The site poses a mixed chemical problem: a binder has to cover a pair of neighbouring tryptophans on a loop while also accommodating acidic and basic side chains nearby. Indole rings offer broad nonpolar faces, whereas charged groups are costly to bury without a partner. The target is a polymerase nucleotidyl transferase domain-containing protein from Clostridia, and the binder is an 81-residue helical minibinder. All structures and effects on binding described here are inferred by computation, not measured.

Target sequence: MDEKIIYSMAKRIEEKFNPEKIIVFGSWAKGEAGPNSDVDILVIMDCAREKKRQMQVAIRKELREFKVPKDVIVASLSDINKHKDSWWTVYHPALKEGVVMYER

Starting binder: SRAMELFEEALRVLKILQELDTKAFYKNAQNLLEAYRLMEDIESGKYGGSAEEMLRKLISMLEDIIASIRRDIAAALRRMQ

A model of the two together, with the target as the first chain:
């Protein structure tokens, strides 16, 4: 079942990358997901600004065996503290409407 | 400044996109955040190269982001009707 896969992905990220927090947001979190909807995943971790894209790629590679469409966004704690209330960032809706799957 | 005017324009068109296509909004918002960080680096004097080159890069990034948002708005509108 799709929900079980989401928990399994979150566990894999926790185990391999030791993040601060994992949030699933977007259509899945709002109960509006269709069969082709992406799973939107925000991974909050201590990561240098210039390494975020590399980390996003590494996490997506680790999750490739899970056969669901997914998007992974990495944010540092600094990103979150600075922009959680900035409507124009993805962090705002993720923190407001997302489901926390893991928190250290 | 020219960069600030472009950033404000990007916010206006991004708000429209947010109401039309949430996935496209997420994509463009990430790019806009990168531009915002470069703008902050310029304002704080944290340069790796010349301020002029960094400013040129910022303006180009913002112009590209605005164009991307406008394309995504057009695509979203076509899908609706």
């Amino acid at each position: 079942m799709d929900e079980k896969i989401i928990y399994s992905m979150a566990k894999r990220i926790e185990e391999k990358f030791n993040p601060e927090k994992i949030i699933v947001f977007g259509s899945w979190a709002k109960g509006e997901a269709g069969p082709n909807s992406d799973v939107d995943i925000l991974v909050i971790m201590d990561c240098a600004r210039e390494k975020k894209r590399q980390m996003q790629v590494a996490i997506r590679k680790e999750l490739r065996e899970f056969k669901v469409p997914k998007d992974v966004i990495v944010a540092s704690l600094s990103d979150i503290n600075k922009h959680k209330d900035s409507w124009w960032t993805v962090y705002h809706p993720a923190l407001k409407e997302g489901v926390v799957m893991y928190e250290r | 400044s020219r960069a600030m005017e472009l950033f404000e324009e990007a916010l206006r068109v991004l708000k429209i996109l947010q109401e039309l296509d949430t996935k496209a909004f997420y994509k463009n918002a990430q790019n806009l955040l990168e531009a915002y960080r470069l703008m902050e680096d310029i304002e704080s004097g944290k340069y790796g190269g010349s301020a002029e080159e960094m400013l040129r890069k910022l303006i180009s990034m913002l112009e590209d982001i605005i164009a991307s948002i406008r394309r995504d708005i057009a695509a979203a509108l076509r899908r609706m009707q």

In the starting model, helix 1 of the binder lies against target W87 and W88. Helix 2 also covers these rings and extends to charged target residues, including D38, D40, R49 and K82. Each mutant is made from the incumbent, the best design so far, and compared with it. Mutations carry forward only when a mutant becomes the incumbent.

The first mutant combines A29D and R37K on helix 2. Binder A29 only grazes target W88 and V90, while R37 lies against target R49, near K52, and forms a salt bridge with D79. Predicted affinity falls. The new aspartate hydrogen-bonds to the backbone of target V90, but the lysine lacks the D79 bridge, and binder D41 loses its bridge to target R49. Lost ion pairs or a partly buried carboxylate could be responsible.

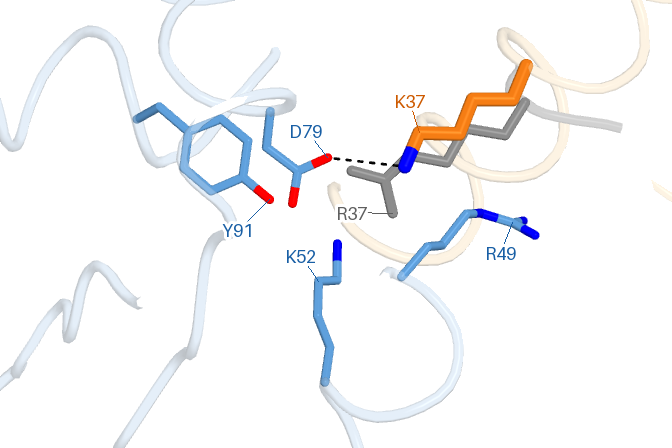
R37K beside target R49, K52, D79 and Y91, with the old side chain gray, the new one orange and target residues blue. Here and below, any dashes link polar atoms that lie close in one sampled model; the description keeps to bonds found in a majority of the models.

K15F replaces a helix 1 lysine that rests on target W87. The mutant underperforms badly in silico, and the model cannot place it reliably on the target. A lysine can lay its methylenes on an indole while keeping its charge in water, an arrangement that phenylalanine may be unable to imitate.

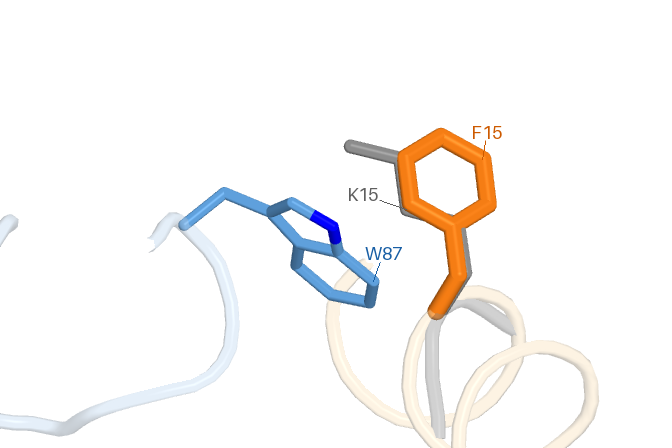
K15F near target W87, with the mutant laid onto the incumbent's pose.

L33F puts an aromatic ring where a helix 2 leucine nestles among target H83, W88 and Y91. Predicted affinity falls steeply, and no dependable binding geometry emerges. The space between those target rings probably cannot take a larger, rigid side chain.

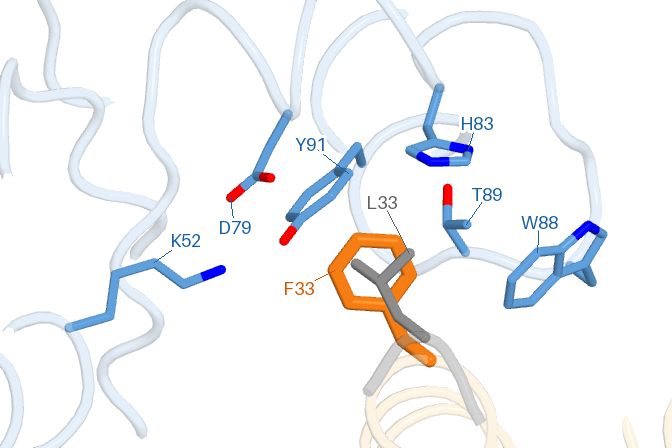
L33F among target H83, W88, T89 and Y91.

K23H and Q30Y come together on helix 2. Binder K23 forms salt bridges with target D38 and D40, and binder Q30 contacts target I73. By the score, this mutant is inferior. The tyrosine still meets I73, but the histidine finds no lasting partner, and binder L14 leaves target W88. A shorter, mostly neutral side chain plausibly serves the aspartates poorly, though the tyrosine may share the blame.

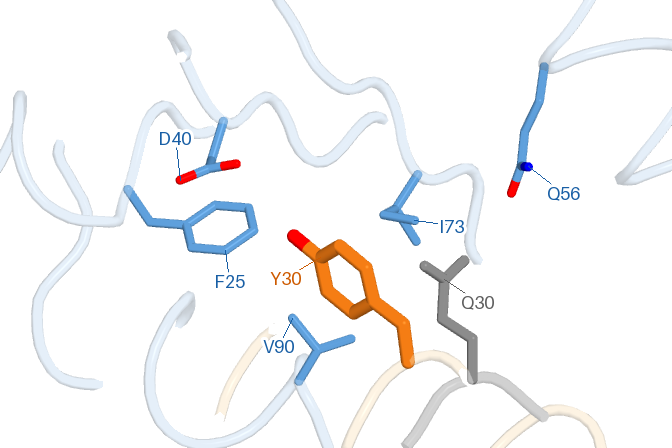
Q30Y with target F25, D40, Q56, I73 and V90.

L17I moves the branch point of a helix 1 side chain that has no regular contact with the target. Predicted affinity rises, and the mutant becomes the incumbent. The isoleucine makes no regular contact either, so the interface does not explain the gain; altered packing within the binder is one possibility.

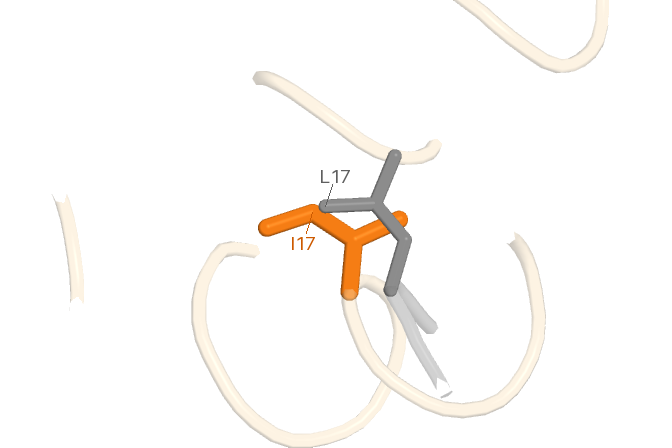
L17I, with no target residue close enough to be drawn.

D41P exchanges a helix 2 aspartate, salt-bridged to target R49, for proline. The result is far inferior by the score, with no trustworthy model of the complex. Proline removes both the charge and a backbone hydrogen-bond donor, so it likely disturbs the helix as well as the ion pair.

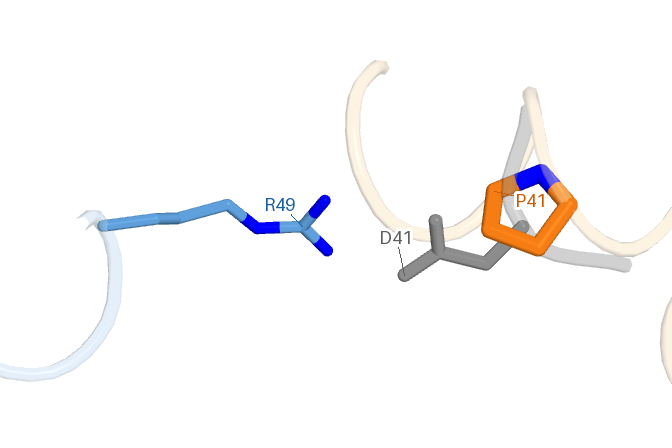
D41P near target R49, with the mutant superimposed on the incumbent's pose.

R37F changes the binder arginine that pairs with target D79 while sitting close to the like charge of target R49. In silico, the mutant underperforms. The phenylalanine still lies against R49, but gives up the salt bridge without adding a contact. In this background, that loss may outweigh any relief from repulsion.

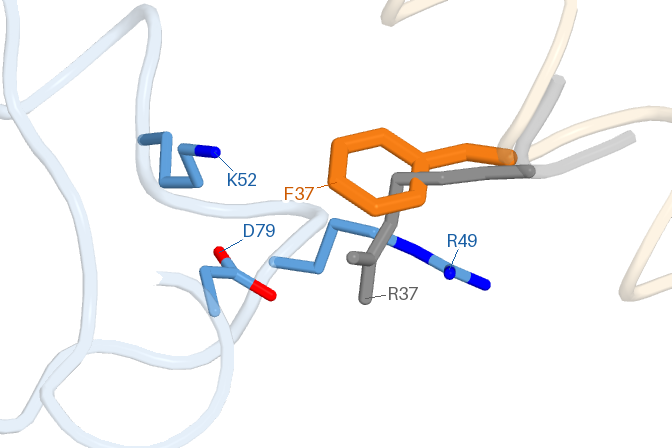
R37F with target R49, K52 and D79.

F7Y and K15F alter helix 1, where F7 contacts target W88 and K15 contacts target W87. There is a large fall in predicted affinity, and the binder's placement becomes uncertain. K15F alone did much the same on the starting design, so it could account for the result, leaving the effect of the tyrosine hydroxyl unknown.

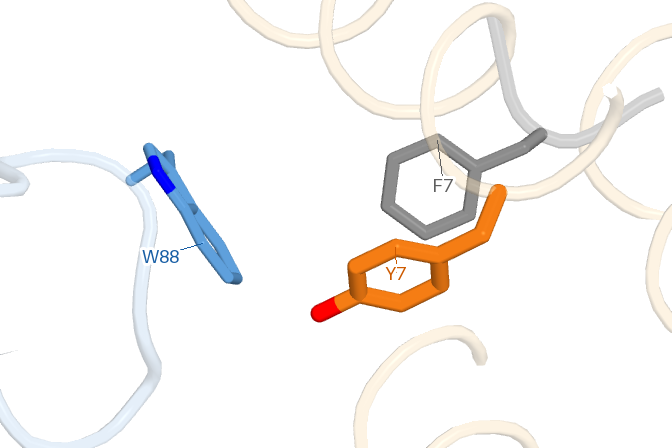
F7Y beside target W88.

K23I substitutes a branched hydrocarbon for the binder lysine, which in this incumbent forms a salt bridge with target D38. The mutant underperforms by a wide margin in silico and has no well-defined bound position. This single mutation suggests that the acidic patch needs a positive partner, which isoleucine cannot supply.

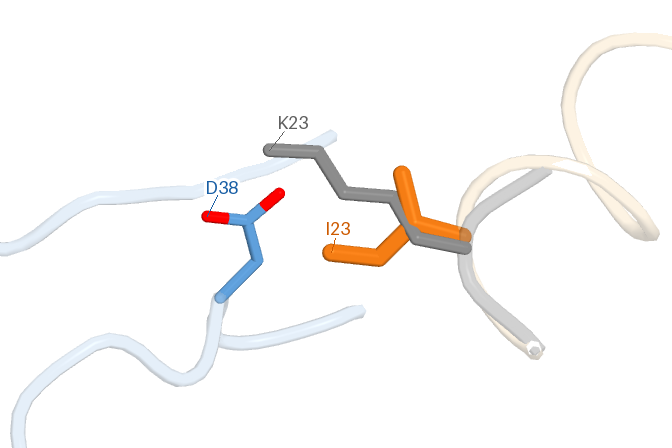
K23I near target D38, with the mutant laid onto the incumbent's pose.

F7W and L11Y enlarge neighbouring side chains on helix 1. Binder F7 touches target W88, and binder L11 spans target W87 and W88. Predicted affinity falls sharply. No convincing complex is found, perhaps because the bulkier rings crowd the tryptophans, although the two mutations cannot be judged separately.

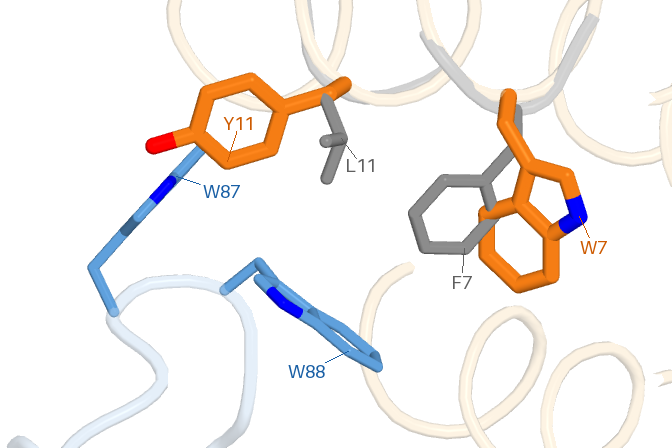
L11Y and F7W by target W87 and W88, with the mutant overlaid on the incumbent's pose.

K23D reverses the binder charge facing target D38, and A67K accompanies it at a helix 3 position with no stable target contact. The pair is greatly inferior by the score, and the binding mode is unresolved. Repulsion between carboxylates is the likeliest cause, in keeping with the other replacements of K23, but A67K is not tested alone.

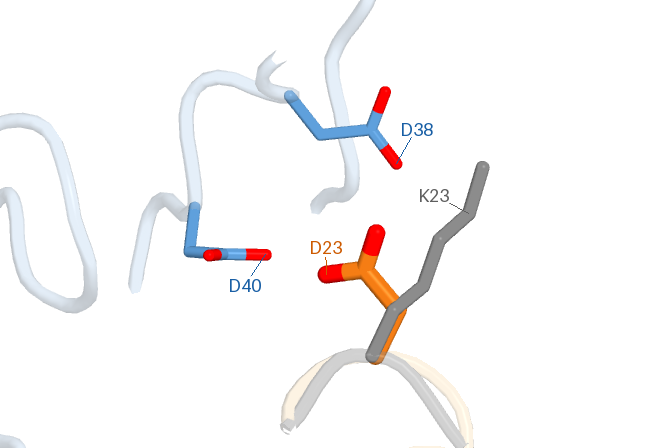
K23D near target D38 and D40, with the mutant placed in the incumbent's pose.

K23Q is paired with L33M. The binder lysine bridges to target D38, and the leucine sits among target H83, W88 and Y91. This mutant underperforms in silico. The glutamine only brushes target N36 and D38, while the methionine keeps W88 and Y91 and trades H83 for T89 and V90. Binder Q30 gains a hydrogen bond to target D71, which may be too little to offset the missing charge.

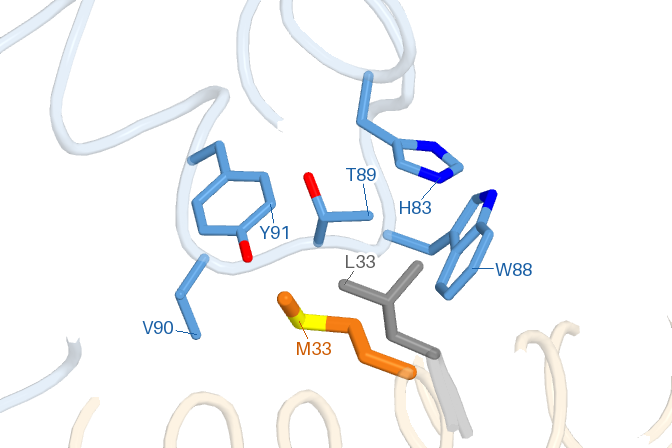
L33M with target H83, W88, T89, V90 and Y91.

A29S adds a hydroxyl to the binder alanine that lightly touches target W88 and V90. The mutant outperforms the incumbent in silico and replaces it. The serine hydrogen-bonds to the backbone of W88 and V90 and fits against target T89 and V90. Binder L33 also reaches T89, and binder R37 hydrogen-bonds to target Y91. A small neutral group probably satisfies the loop backbone without the burial cost of the aspartate tried earlier.

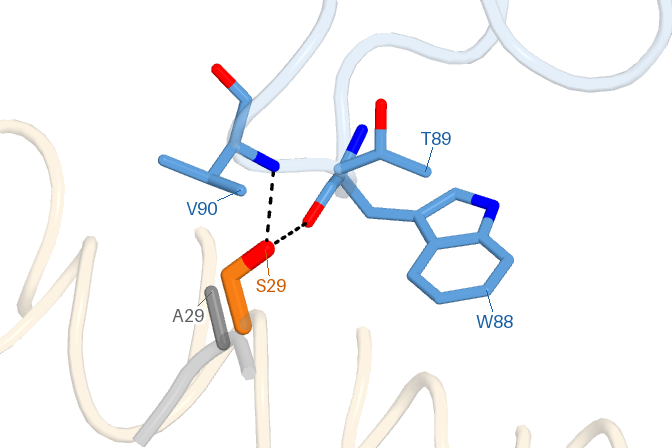
A29S against target W88, T89 and V90.

T22R and R37W change well-separated parts of helix 2. Binder T22 has no persistent target contact, while R37 engages target R49, D79 and Y91 and lies near K52. Predicted affinity rises, and both mutations carry forward. The new arginine forms a salt bridge with target E32 and rests on target G26 and K30, despite the latter's charge. The tryptophan lies against R49 and K52, where cation–π attraction is plausible. Binder N31 gains a hydrogen bond to target R53, and binder E40 a bridge to R49. Either mutation could supply the gain.

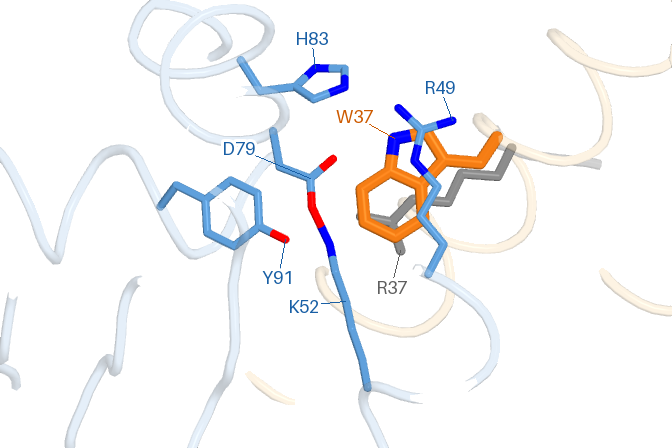
R37W with target R49, K52, D79, H83 and Y91.

L11W and R22K replace the binder leucine on target W87 and W88 and the arginine that meets target G26, K30 and E32. The mutant is inferior by the score. Binder W11 still touches the tryptophans, but F7 loses its contact with W88, and K22 holds no steady partner. Crowding by the indole and the shorter reach of lysine are both reasonable explanations.

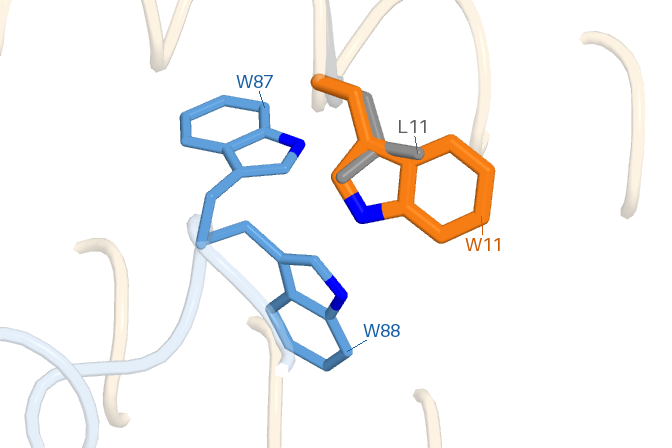
L11W beside target W87 and W88.

L32F enlarges a helix 2 leucine that leans on target W88. Predicted affinity falls a long way. The phenylalanine keeps that contact, yet binder F7 and L14 both come away from W88, and binder R22 from target G26. The larger ring seems to wedge its neighbours off the target.

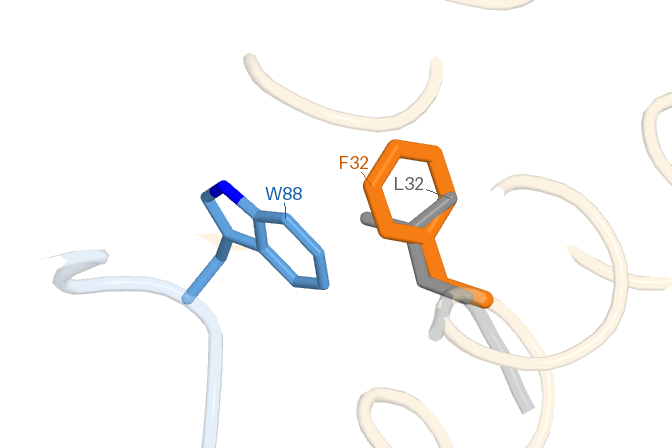
L32F against target W88.

R78K swaps one positive side chain for another on helix 3, at a position without sustained target contact. Predicted affinity is essentially unchanged, and the incumbent stays. The lysine likewise does not engage the target. The bridge from binder E40 to target R49 disappears, which suggests that it contributes little.

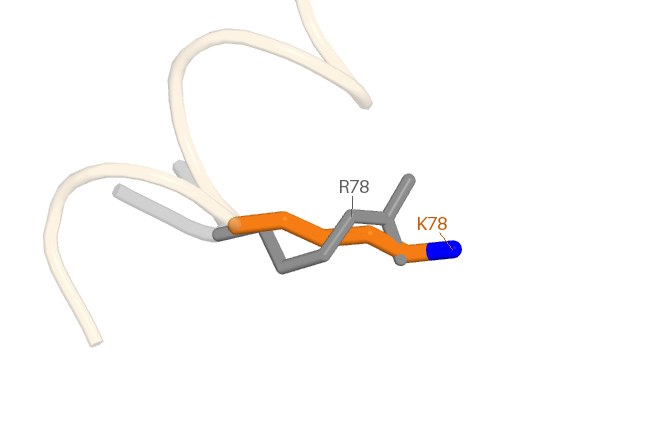
R78K, with no target residue near enough to be shown.

W37D and S50K replace the binder tryptophan lying on target R49 and K52 and a loop serine with no consistent target contact. The mutant is superior by the score and becomes the incumbent. The aspartate contacts R49, while the new lysine has no settled target partner. Binder E40 loses its bridge to R49, and binder K46 comes near that like charge. An acid may suit these basic surroundings, but the contacts do not clearly explain the gain, and neither mutation is isolated.

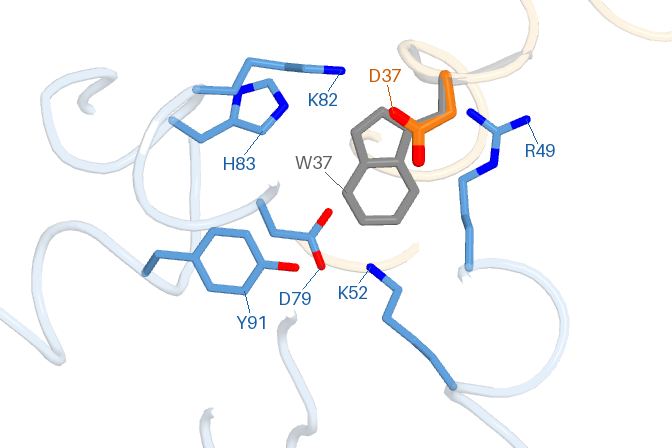
W37D with target R49, K52, D79, K82, H83 and Y91.

This last incumbent is the best design overall, far superior to the start by the score and with a confidently modelled interface. Relative to the start, it carries L17I, T22R, A29S, R37D and S50K.

Final binder: SRAMELFEEALRVLKIIQELDRKAFYKNSQNLLEAYDLMEDIESGKYGGKAEEMLRKLISMLEDIIASIRRDIAAALRRMQ

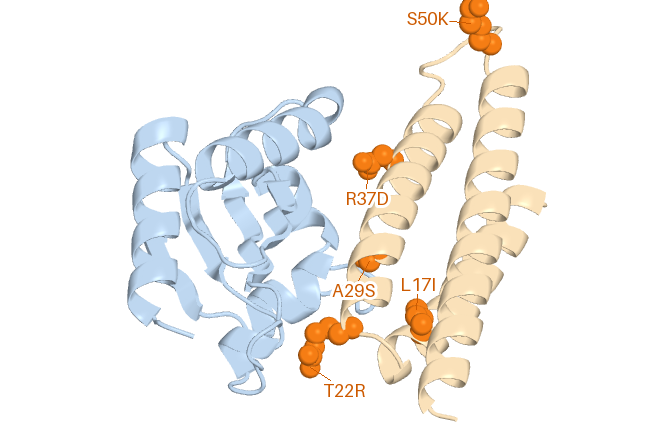
The whole final complex, with the target pale blue, the binder pale orange and side chains that differ from the start as orange spheres.

The predictions favor a close-fitting cradle for target W87 and W88, built from binder F7, L11, L14, K15 and Q18 on helix 1 and F25, L32, L33 and Y36 on helix 2. Leucine is strongly preferred to phenylalanine at 32 and 33, as is lysine at 15. At binder position 29, they favor a small hydroxyl that can bond to the backbone of the tryptophan loop.

Around that core, they favor complementary charges. The clearest case is binder K23, which in the final model pairs with target D38, D40 and D71. Binder R22 pairs with target E32, and binder E34, E40 and D41 with target R53, K82 and R49 respectively. Position 37 is more adaptable, with aspartate in the best design, though the support for both D37 and R22 comes from double mutants. Away from the interface, isoleucine is preferred at 17. The modelled results argue against removing the positive charge at 23, putting proline at 41, and forcing larger aromatic side chains into the positions that surround the tryptophans.